The starting design was a 74-residue minibinder with three helices, set against large ribosomal subunit protein uL29 from Candidatus Roizmanbacteria.

Target sequence, possibly one domain of the protein: MRKIINEIKKKSITELENETVNLRNELAKLKLESAVNQVKDTNIIMKKRKELAVVLTILGQKKEIEKINNLNETS

Starting design: DDEEEFEDPSVRRFRRPVRRFRRGVRKIRRSLREVLARGGDPAALRALRRRLDRVEEAFEDALAEAADRADEAQ

A model of the two together, with the target as the first chain:
């Protein structure tokens, strides 16, 4: 998992925001398809949920660090 | 007052690392304001930067571990 986190951390806040939108859309489609077809492919859905959760968490980290950097630069 | 990304239900599995990270950031932000109020001593600013780096690294380690446990639960 560490290498994946390192790769995600290289992306900008804007890039990660776009990625979260895409992942949320993909997850919504997978959940709808699973419910309509009555096929419960939990492996794919769970993998997408984990991916979304990791990206969202790193995005939150980047925003918090940006707030600290901005505070330091205003003085 | 908190980042909306941390409030998303999908990050609940990471709530303990997130809570620890946010606590560490709050302490550093407070210390940074104090250092800046006293004139921004460069040595103190460098020390706070090192503390922030350690907080970030600890968070990423805990996040990686928590994410690996999610895989094992399946």
């Amino acid at each position: 998992m560490r290498k994946i986190i390192n790769e995600i951390k290289k992306k900008s806040i804007t890039e990660l925001e776009n990625e979260t939108v895409n992942l949320r859309n993909e997850l919504a489609k997978l959940k709808l398809e699973s419910a309509v077809n009555q096929v419960k492919d939990t492996n794919i859905i769970m993998k997408k949920r984990k991916e979304l959760a990791v990206v969202l968490t790193i995005l939150g980290q980047k925003k918090e660090i940006e707030k600290i950097n901005n505070l330091n630069e205003t003085s | 007052d908190d980042e909306e990304e941390f409030e998303d239900p999908s990050v609940r599995r990471f709530r303990r690392p997130v809570r620890r990270f946010r606590r560490g950031v709050r302490k550093i932000r407070r210390s940074l304001r104090e250092v800046l109020a006293r004139g921004g001593d460069p040595a103190a600013l460098r020390a706070l930067r090192r503390r922030l780096d350690r907080v970030e690294e600890a968070f990423e380690d805990a996040l990686a571990e928590a994410a690996d446990r999610a895989d094992e639960a399946q």

Every structure here was predicted, and every binding outcome was inferred from those predictions without measurement.

The binder lay mainly along the target's helical stretch from M46 to L71. Binder F6, V11 and F14 covered target A53, V54, L56, T57 and G60, a patch of small or nonpolar side chains. Farther along, binder F21, V25 and L32 followed the target from Q61 to N72. The third helix placed F59 and L63 against target T57 and its neighbours, while its acidic E56, E60 and D61 paired with target K9 or R2.

The first variant was D1->S/D8->H. Binder D1 had only grazed target K67, whereas D8, in the loop after the first helix, formed a salt bridge with target R24 and rested against L56. The variant ranked better and became the working design. S1 had no lasting contact, but H8 hydrogen-bonded to target R24 and stayed against L56, and binder E56 and E60 gained contacts with target Q61. Histidine plausibly suited this spot by combining a polar group with a flat ring, although either replacement could have supplied the gain.

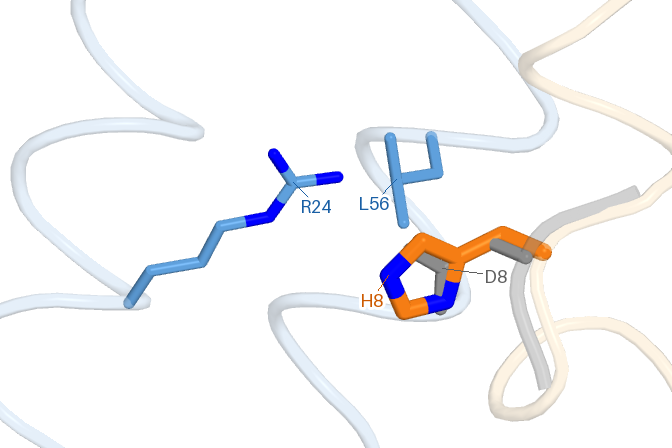
D8->H beside target R24 and L56, with the old side chain gray, the new one orange and target residues blue. These views use one predicted model apiece and draw its polar contacts as dashes; only those that persist from model to model count as bonds in the text.

Q74->M changed the binder's last residue, which had leaned on target M46. Computed binding was essentially unchanged, and the replacement was not kept. M74 found no stable partner, perhaps because a chain end is too mobile to hold a nonpolar contact.

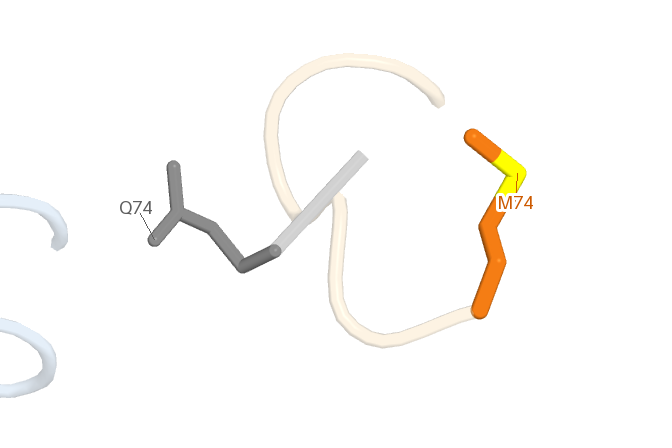
Q74->M, with the old binder laid onto the new pose.

Next came L36->Y/E56->L/E60->R/D61->W. Binder L36 had touched target S75, while the acids of the third helix formed salt bridges with target R2 or K9 and also reached I5, Q61 and I65. This variant ranked far worse and could not be placed reliably on the target. Removing the acids and pointing an arginine at a positive patch probably hurt, though the new aromatic bulk may have contributed.

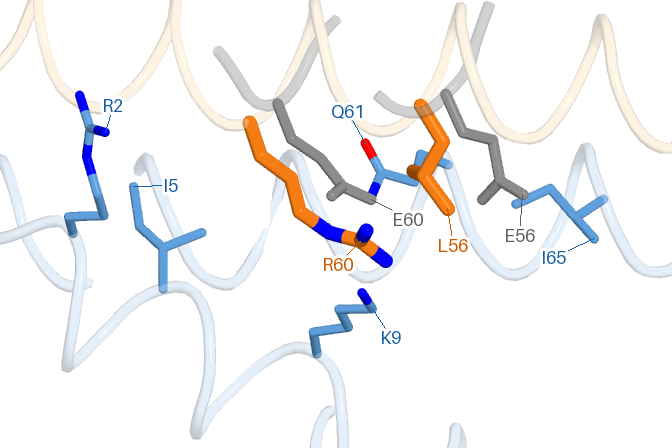
E60->R and E56->L with target R2, I5, K9, Q61 and I65.

E5->D shortened a first-helix side chain that had lain across target L56 and L59 and formed a salt bridge with K63. Computed binding went down sharply, leaving the binding geometry uncertain. Since the charge was preserved, the likely causes were aspartate's shorter reach and its lower tendency to form a helix.

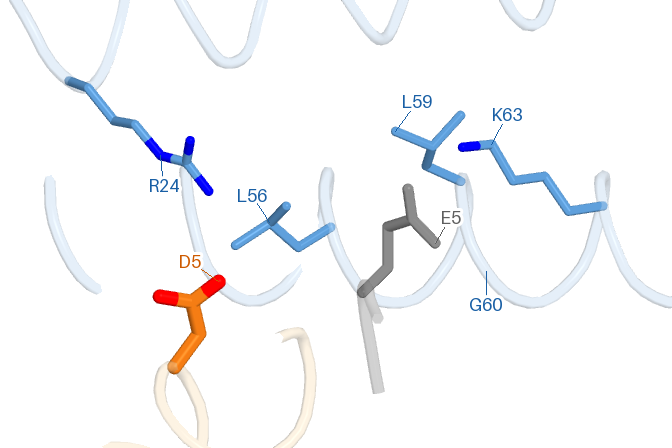
E5->D on the earlier pose, with target R24, L56, L59, G60 and K63.

In V11->I/V18->A, a loop valine touching target L56 grew, and a second-helix valine at the edge of target T57 shrank. The pair was predicted to bind much more weakly. No dependable arrangement emerged, so crowding at binder position 11 could not be distinguished from lost packing at position 18.

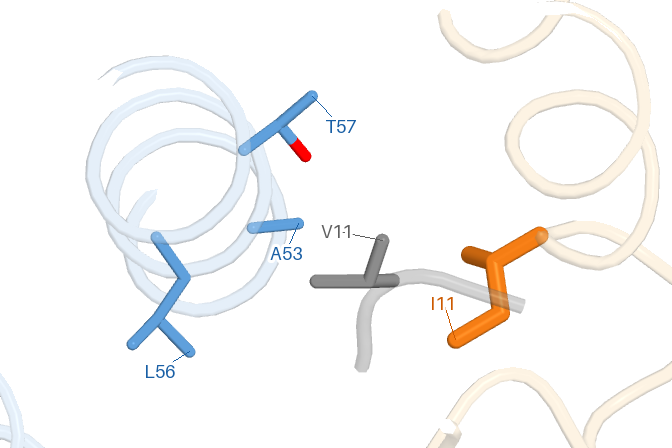
V11->I on the earlier pose, with target A53, L56 and T57.

F59->R replaced a third-helix ring that had rested on target T57 and Q61. The change was computed to be strongly unfavorable, and the binder's position became unclear. A flexible, charged side chain was presumably a poor substitute for a flat nonpolar surface against these uncharged residues.

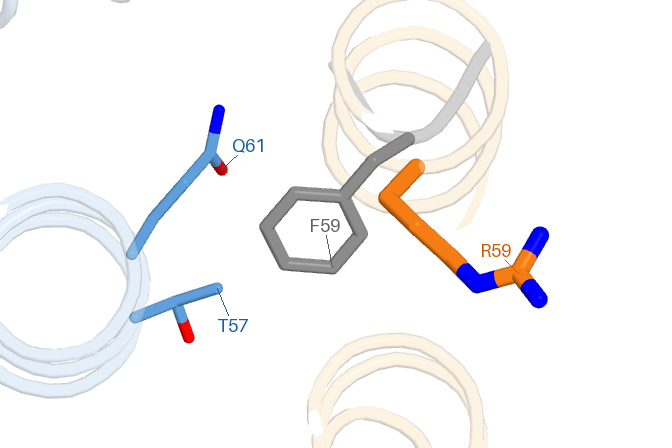
F59->R with target T57 and Q61.

L36->F/D68->W put aromatic rings at opposite ends of the interface, where binder L36 had met target S75 and binder D68 had brushed target M1. It ranked far below the working design. F36 now lay against target N72, and W68 still only skimmed M1. These small contact changes did not explain so large a loss.

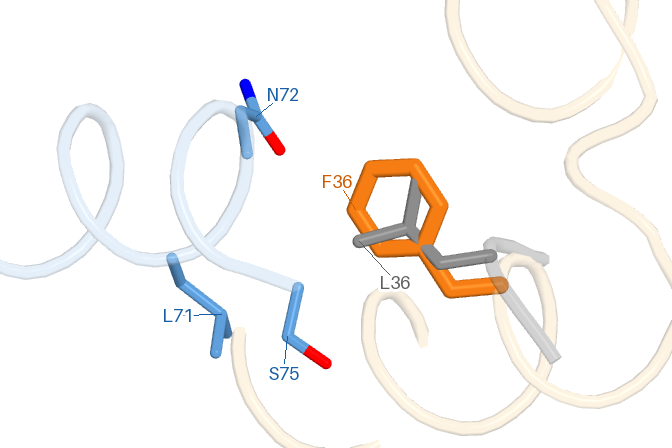
L36->F with target L71, N72 and S75.

S10->E lengthened a loop residue that had sat against target A53. Computed binding went up, and this variant became the working design. E10 kept that contact and reached target R49, lying along it and forming a salt bridge. The added charge pair probably outweighed the packing lost between binder E60 and target K9, and between binder Q74 and target M46.

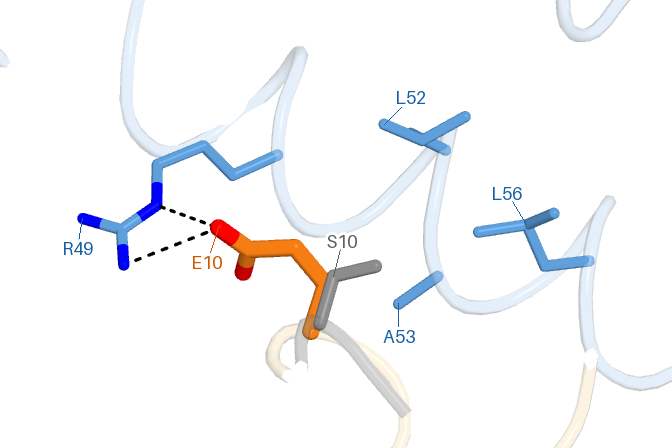
S10->E with target R49, L52, A53 and L56.

V25->A/R33->E altered the second helix, where V25 had contacted target I68 and R33 had lightly touched target L71. The ranking hardly moved, so the working design stayed. Both new residues made only marginal contact with those same partners. Neither the valine's bulk nor the arginine's charge seemed essential, unless their effects cancelled.

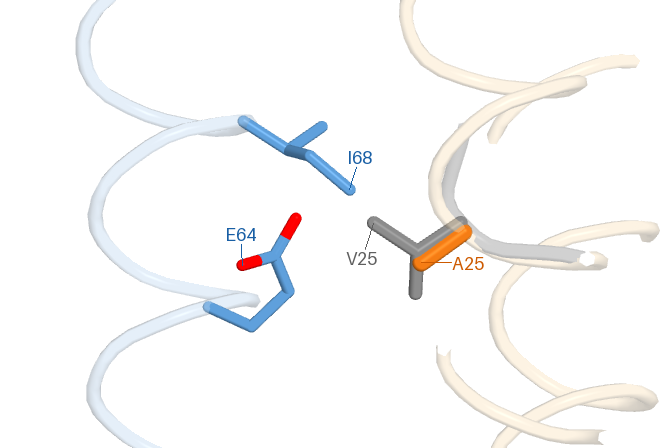
V25->A with target E64 and I68.

The next variant combined E5->D/L45->V/E56->Y/F59->Y. Binder E5 and E56 had formed salt bridges with target K63 and K9, respectively; L45 had grazed target N72, and F59 had covered target T57 and Q61. Predicted binding was far weaker, with no trustworthy placement. E5->D had already been damaging alone and might have sufficed, so little could be concluded about the tyrosines.

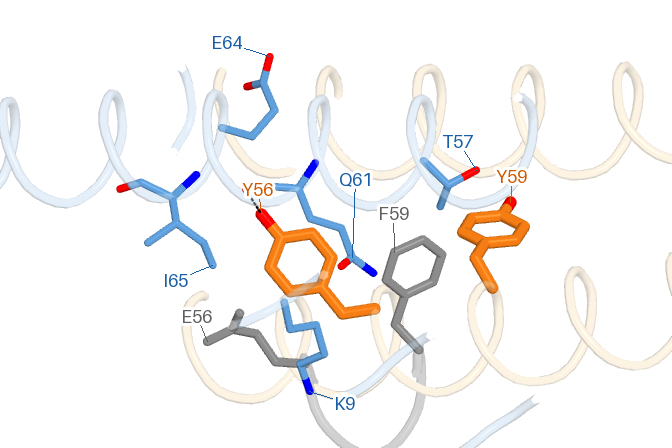
E56->Y and F59->Y with target K9, T57, Q61, E64 and I65.

E56->H/L63->Y changed the third helix. E56 had engaged target K9, Q61 and I65, while L63 nestled among target I5, T57 and I58. The variant ranked much worse, and its orientation was unresolved. Histidine lacked the negative charge for the lysine, and tyrosine may have been too large for the leucine's niche.

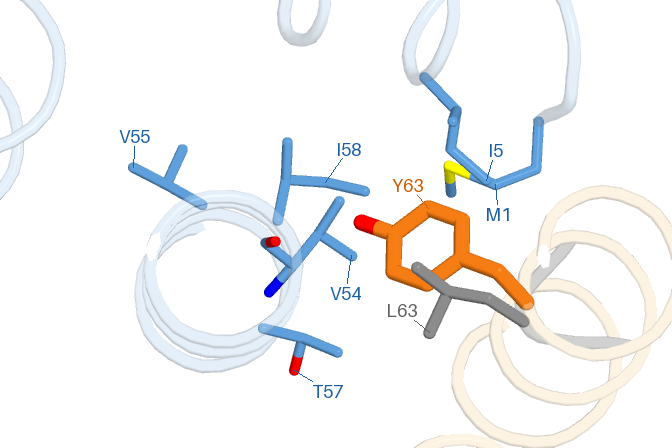
L63->Y on the earlier pose, with target I5, V54, T57 and I58 among the residues drawn.

V25->Y enlarged the second-helix residue facing target I68. Computed binding fell steeply, and no well-defined complex was predicted. Given that alanine had been tolerated here in a paired change, the site probably lacked room for a large ring.

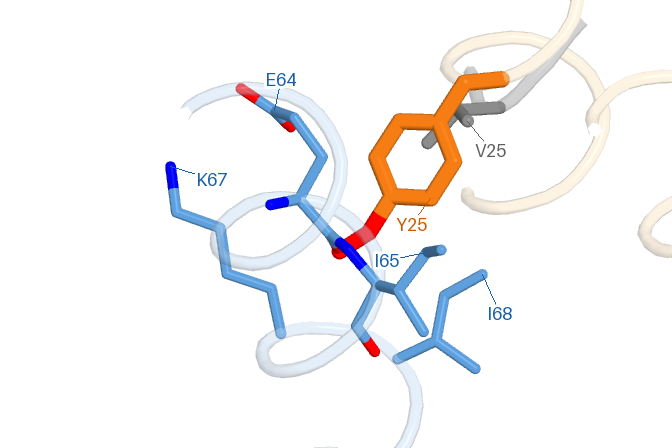
V25->Y with target E64, I65, K67 and I68.

F6->Y/E10->T added a hydroxyl to the first-helix ring lying on target T57 and G60, and removed the acid paired with target R49. Together they were computed to be highly unfavorable. The new contacts could not be read with confidence, but threonine could not have preserved the salt bridge, and the tyrosine's share remained unknown.

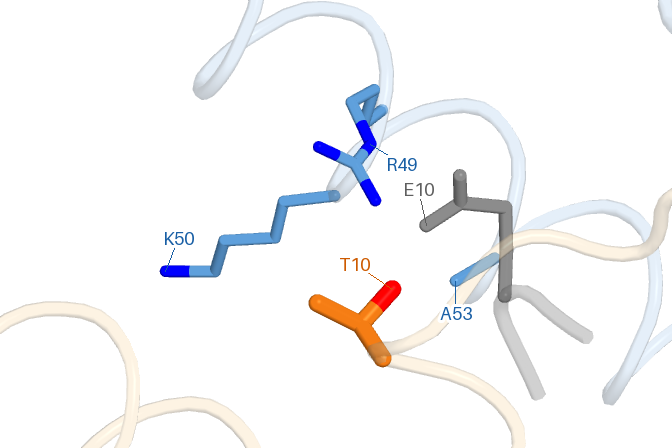
E10->T on the earlier pose, with target R49, K50 and A53.

In F21->M/R29->K, both positions lay on the second helix, F21 against target Q61 and E64, and R29 against target L71. This variant ranked far worse and had no reliable fit. Although each replacement kept its chemical class, the ring's breadth or the arginine's reach may have mattered.

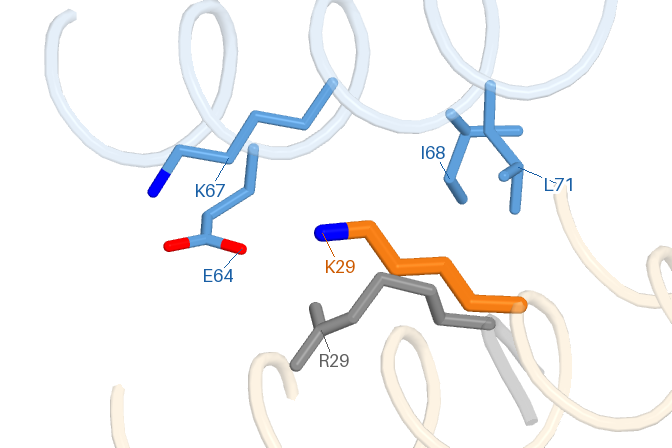
R29->K with target E64, K67, I68 and L71.

F6->Y/Q74->M changed the ring over target T57 and G60 along with the terminal residue, by now only grazing target M46. Computed binding dropped a long way. Y6 held no persistent contact, M74 merely brushed target N43 and M46, and binder E56 lost its polar links to target K9 and Q61. Because Q74->M had been neutral earlier, suspicion fell on the tyrosine, whose hydroxyl may have lacked a partner in this setting.

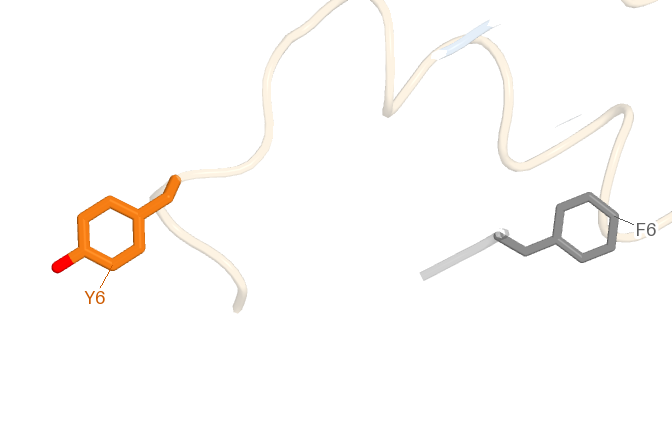
F6->Y, with the old binder laid onto the new pose.

R13->P/A67->G affected the second and third helices. Binder R13 had leaned on target K50, while A67 touched target M1 and made a backbone hydrogen bond to K50. The variant was predicted to bind more weakly. P13 lost contact, and G67 retained only a faint touch on its partners. Proline and glycine both tend to destabilize helices, which may have added to the cost.

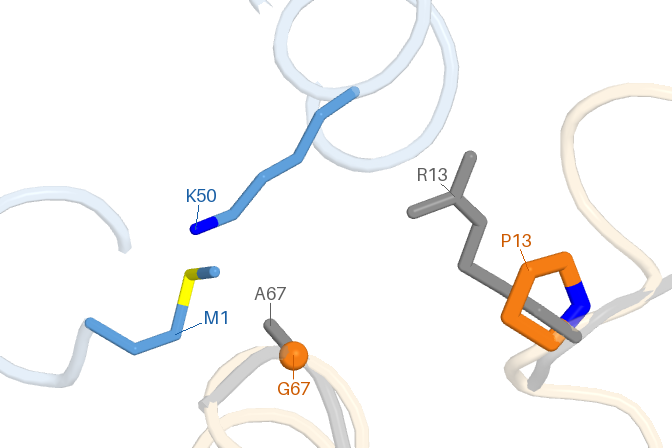
A67->G and R13->P with target M1 and K50.

Then came E10->R/I28->A/L63->F/A67->P. Binder E10 had paired with target R49, I28 had skimmed target I68, L63 had sat among target I5, T57 and I58, and A67 had met target M1 and K50. The result ranked far worse, with no credible docking arrangement. Charge repulsion, crowding by the ring and a proline within a helix were all plausible causes.

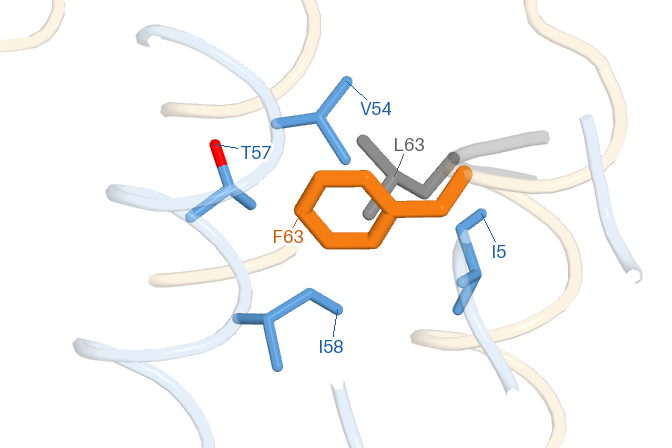
L63->F on the earlier pose, with target I5, V54, T57 and I58.

In F6->Y/V11->T/V25->A/A43->R, binder F6 had covered target T57 and G60, the valines had touched target L56 and I68, respectively, and A43 had no regular partner. The combination was computed to be very unfavorable. Y6 and R43 made no lasting contact, T11 met target A53, and A25 grazed target I68. Binder E5 also lost its packing against target L56, L59 and G60, suggesting that the first helix had loosened.

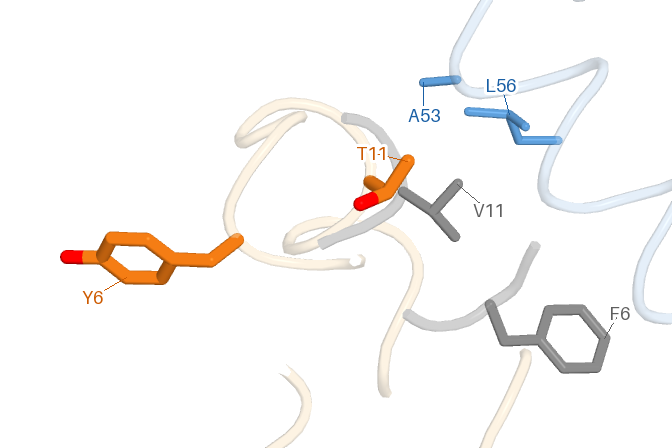
F6->Y and V11->T with target A53 and L56, the old binder laid onto the new pose.

F6->Y/V18->L/V25->A/L45->I again changed the residues over target T57, G60 and I68, together with binder V18 and L45, which had only brushed target T57 and N72. This variant was predicted to bind more tightly and became the working design. The binder shifted. Y6 hydrogen-bonded to the side chain and backbone of target T57, while L18 covered T57 and G60; A25 made only light contact and I45 none that lasted. Binder D2 gained a salt bridge with target R24, H8 reached target R49, and E5 moved from target L59, G60 and K63 toward L52. Leucine may have taken over the phenylalanine's packing role, allowing tyrosine to satisfy its hydroxyl, but no variant isolated that effect.

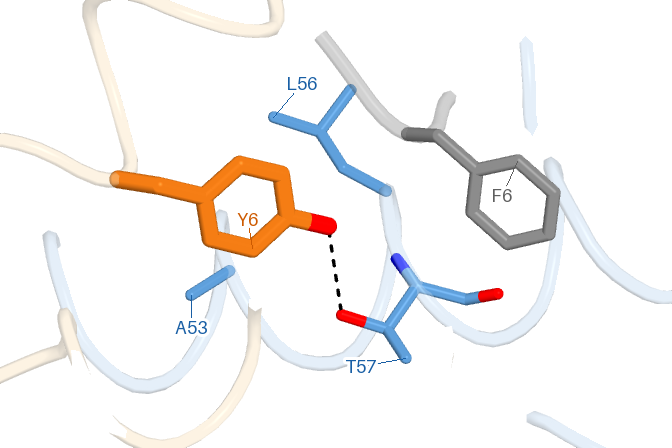
F6->Y with target A53, L56 and T57, the old binder laid onto the new pose.

That variant was the best overall. It carried D1->S/F6->Y/D8->H/S10->E/V18->L/V25->A/L45->I, ranked far better than the start and had a confidently predicted interface.

Final design: SDEEEYEHPEVRRFRRPLRRFRRGARKIRRSLREVLARGGDPAAIRALRRRLDRVEEAFEDALAEAADRADEAQ

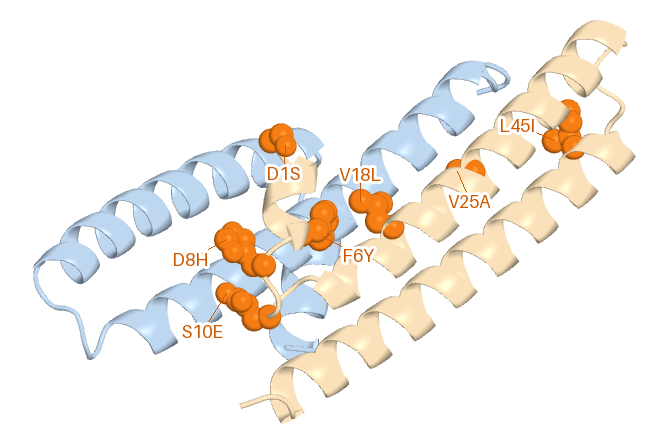
The final complex, with the target pale blue, the binder pale orange and side chains that differ from the start as orange spheres.

Taken together, the predictions favored a closely fitted nonpolar strip along the target's helix. Binder F14 covered target A53 and V54, L18 covered T57 and G60, and the binder's F21 and F59 rings flanked target Q61. A leucine at binder position 63 met target I5 and I58, and position 25 suited a small side chain. Tyrosine at position 6 was favored only in the combination that included L18, where it found hydrogen bonds.

Around that strip, the predictions favored acids facing the target's basic residues: binder E10 at target R49, the clearest single gain, D2 and E5 at target R24, and E60 at target K9. The replacements computed to be unfavorable on their own were aspartate at binder position 5, tyrosine at 25 and arginine at 59. With less certainty, because they came in combinations, the predictions also argued against stripping the third helix of its acids, putting aromatic rings at position 63, and placing proline or glycine in the contacting helices.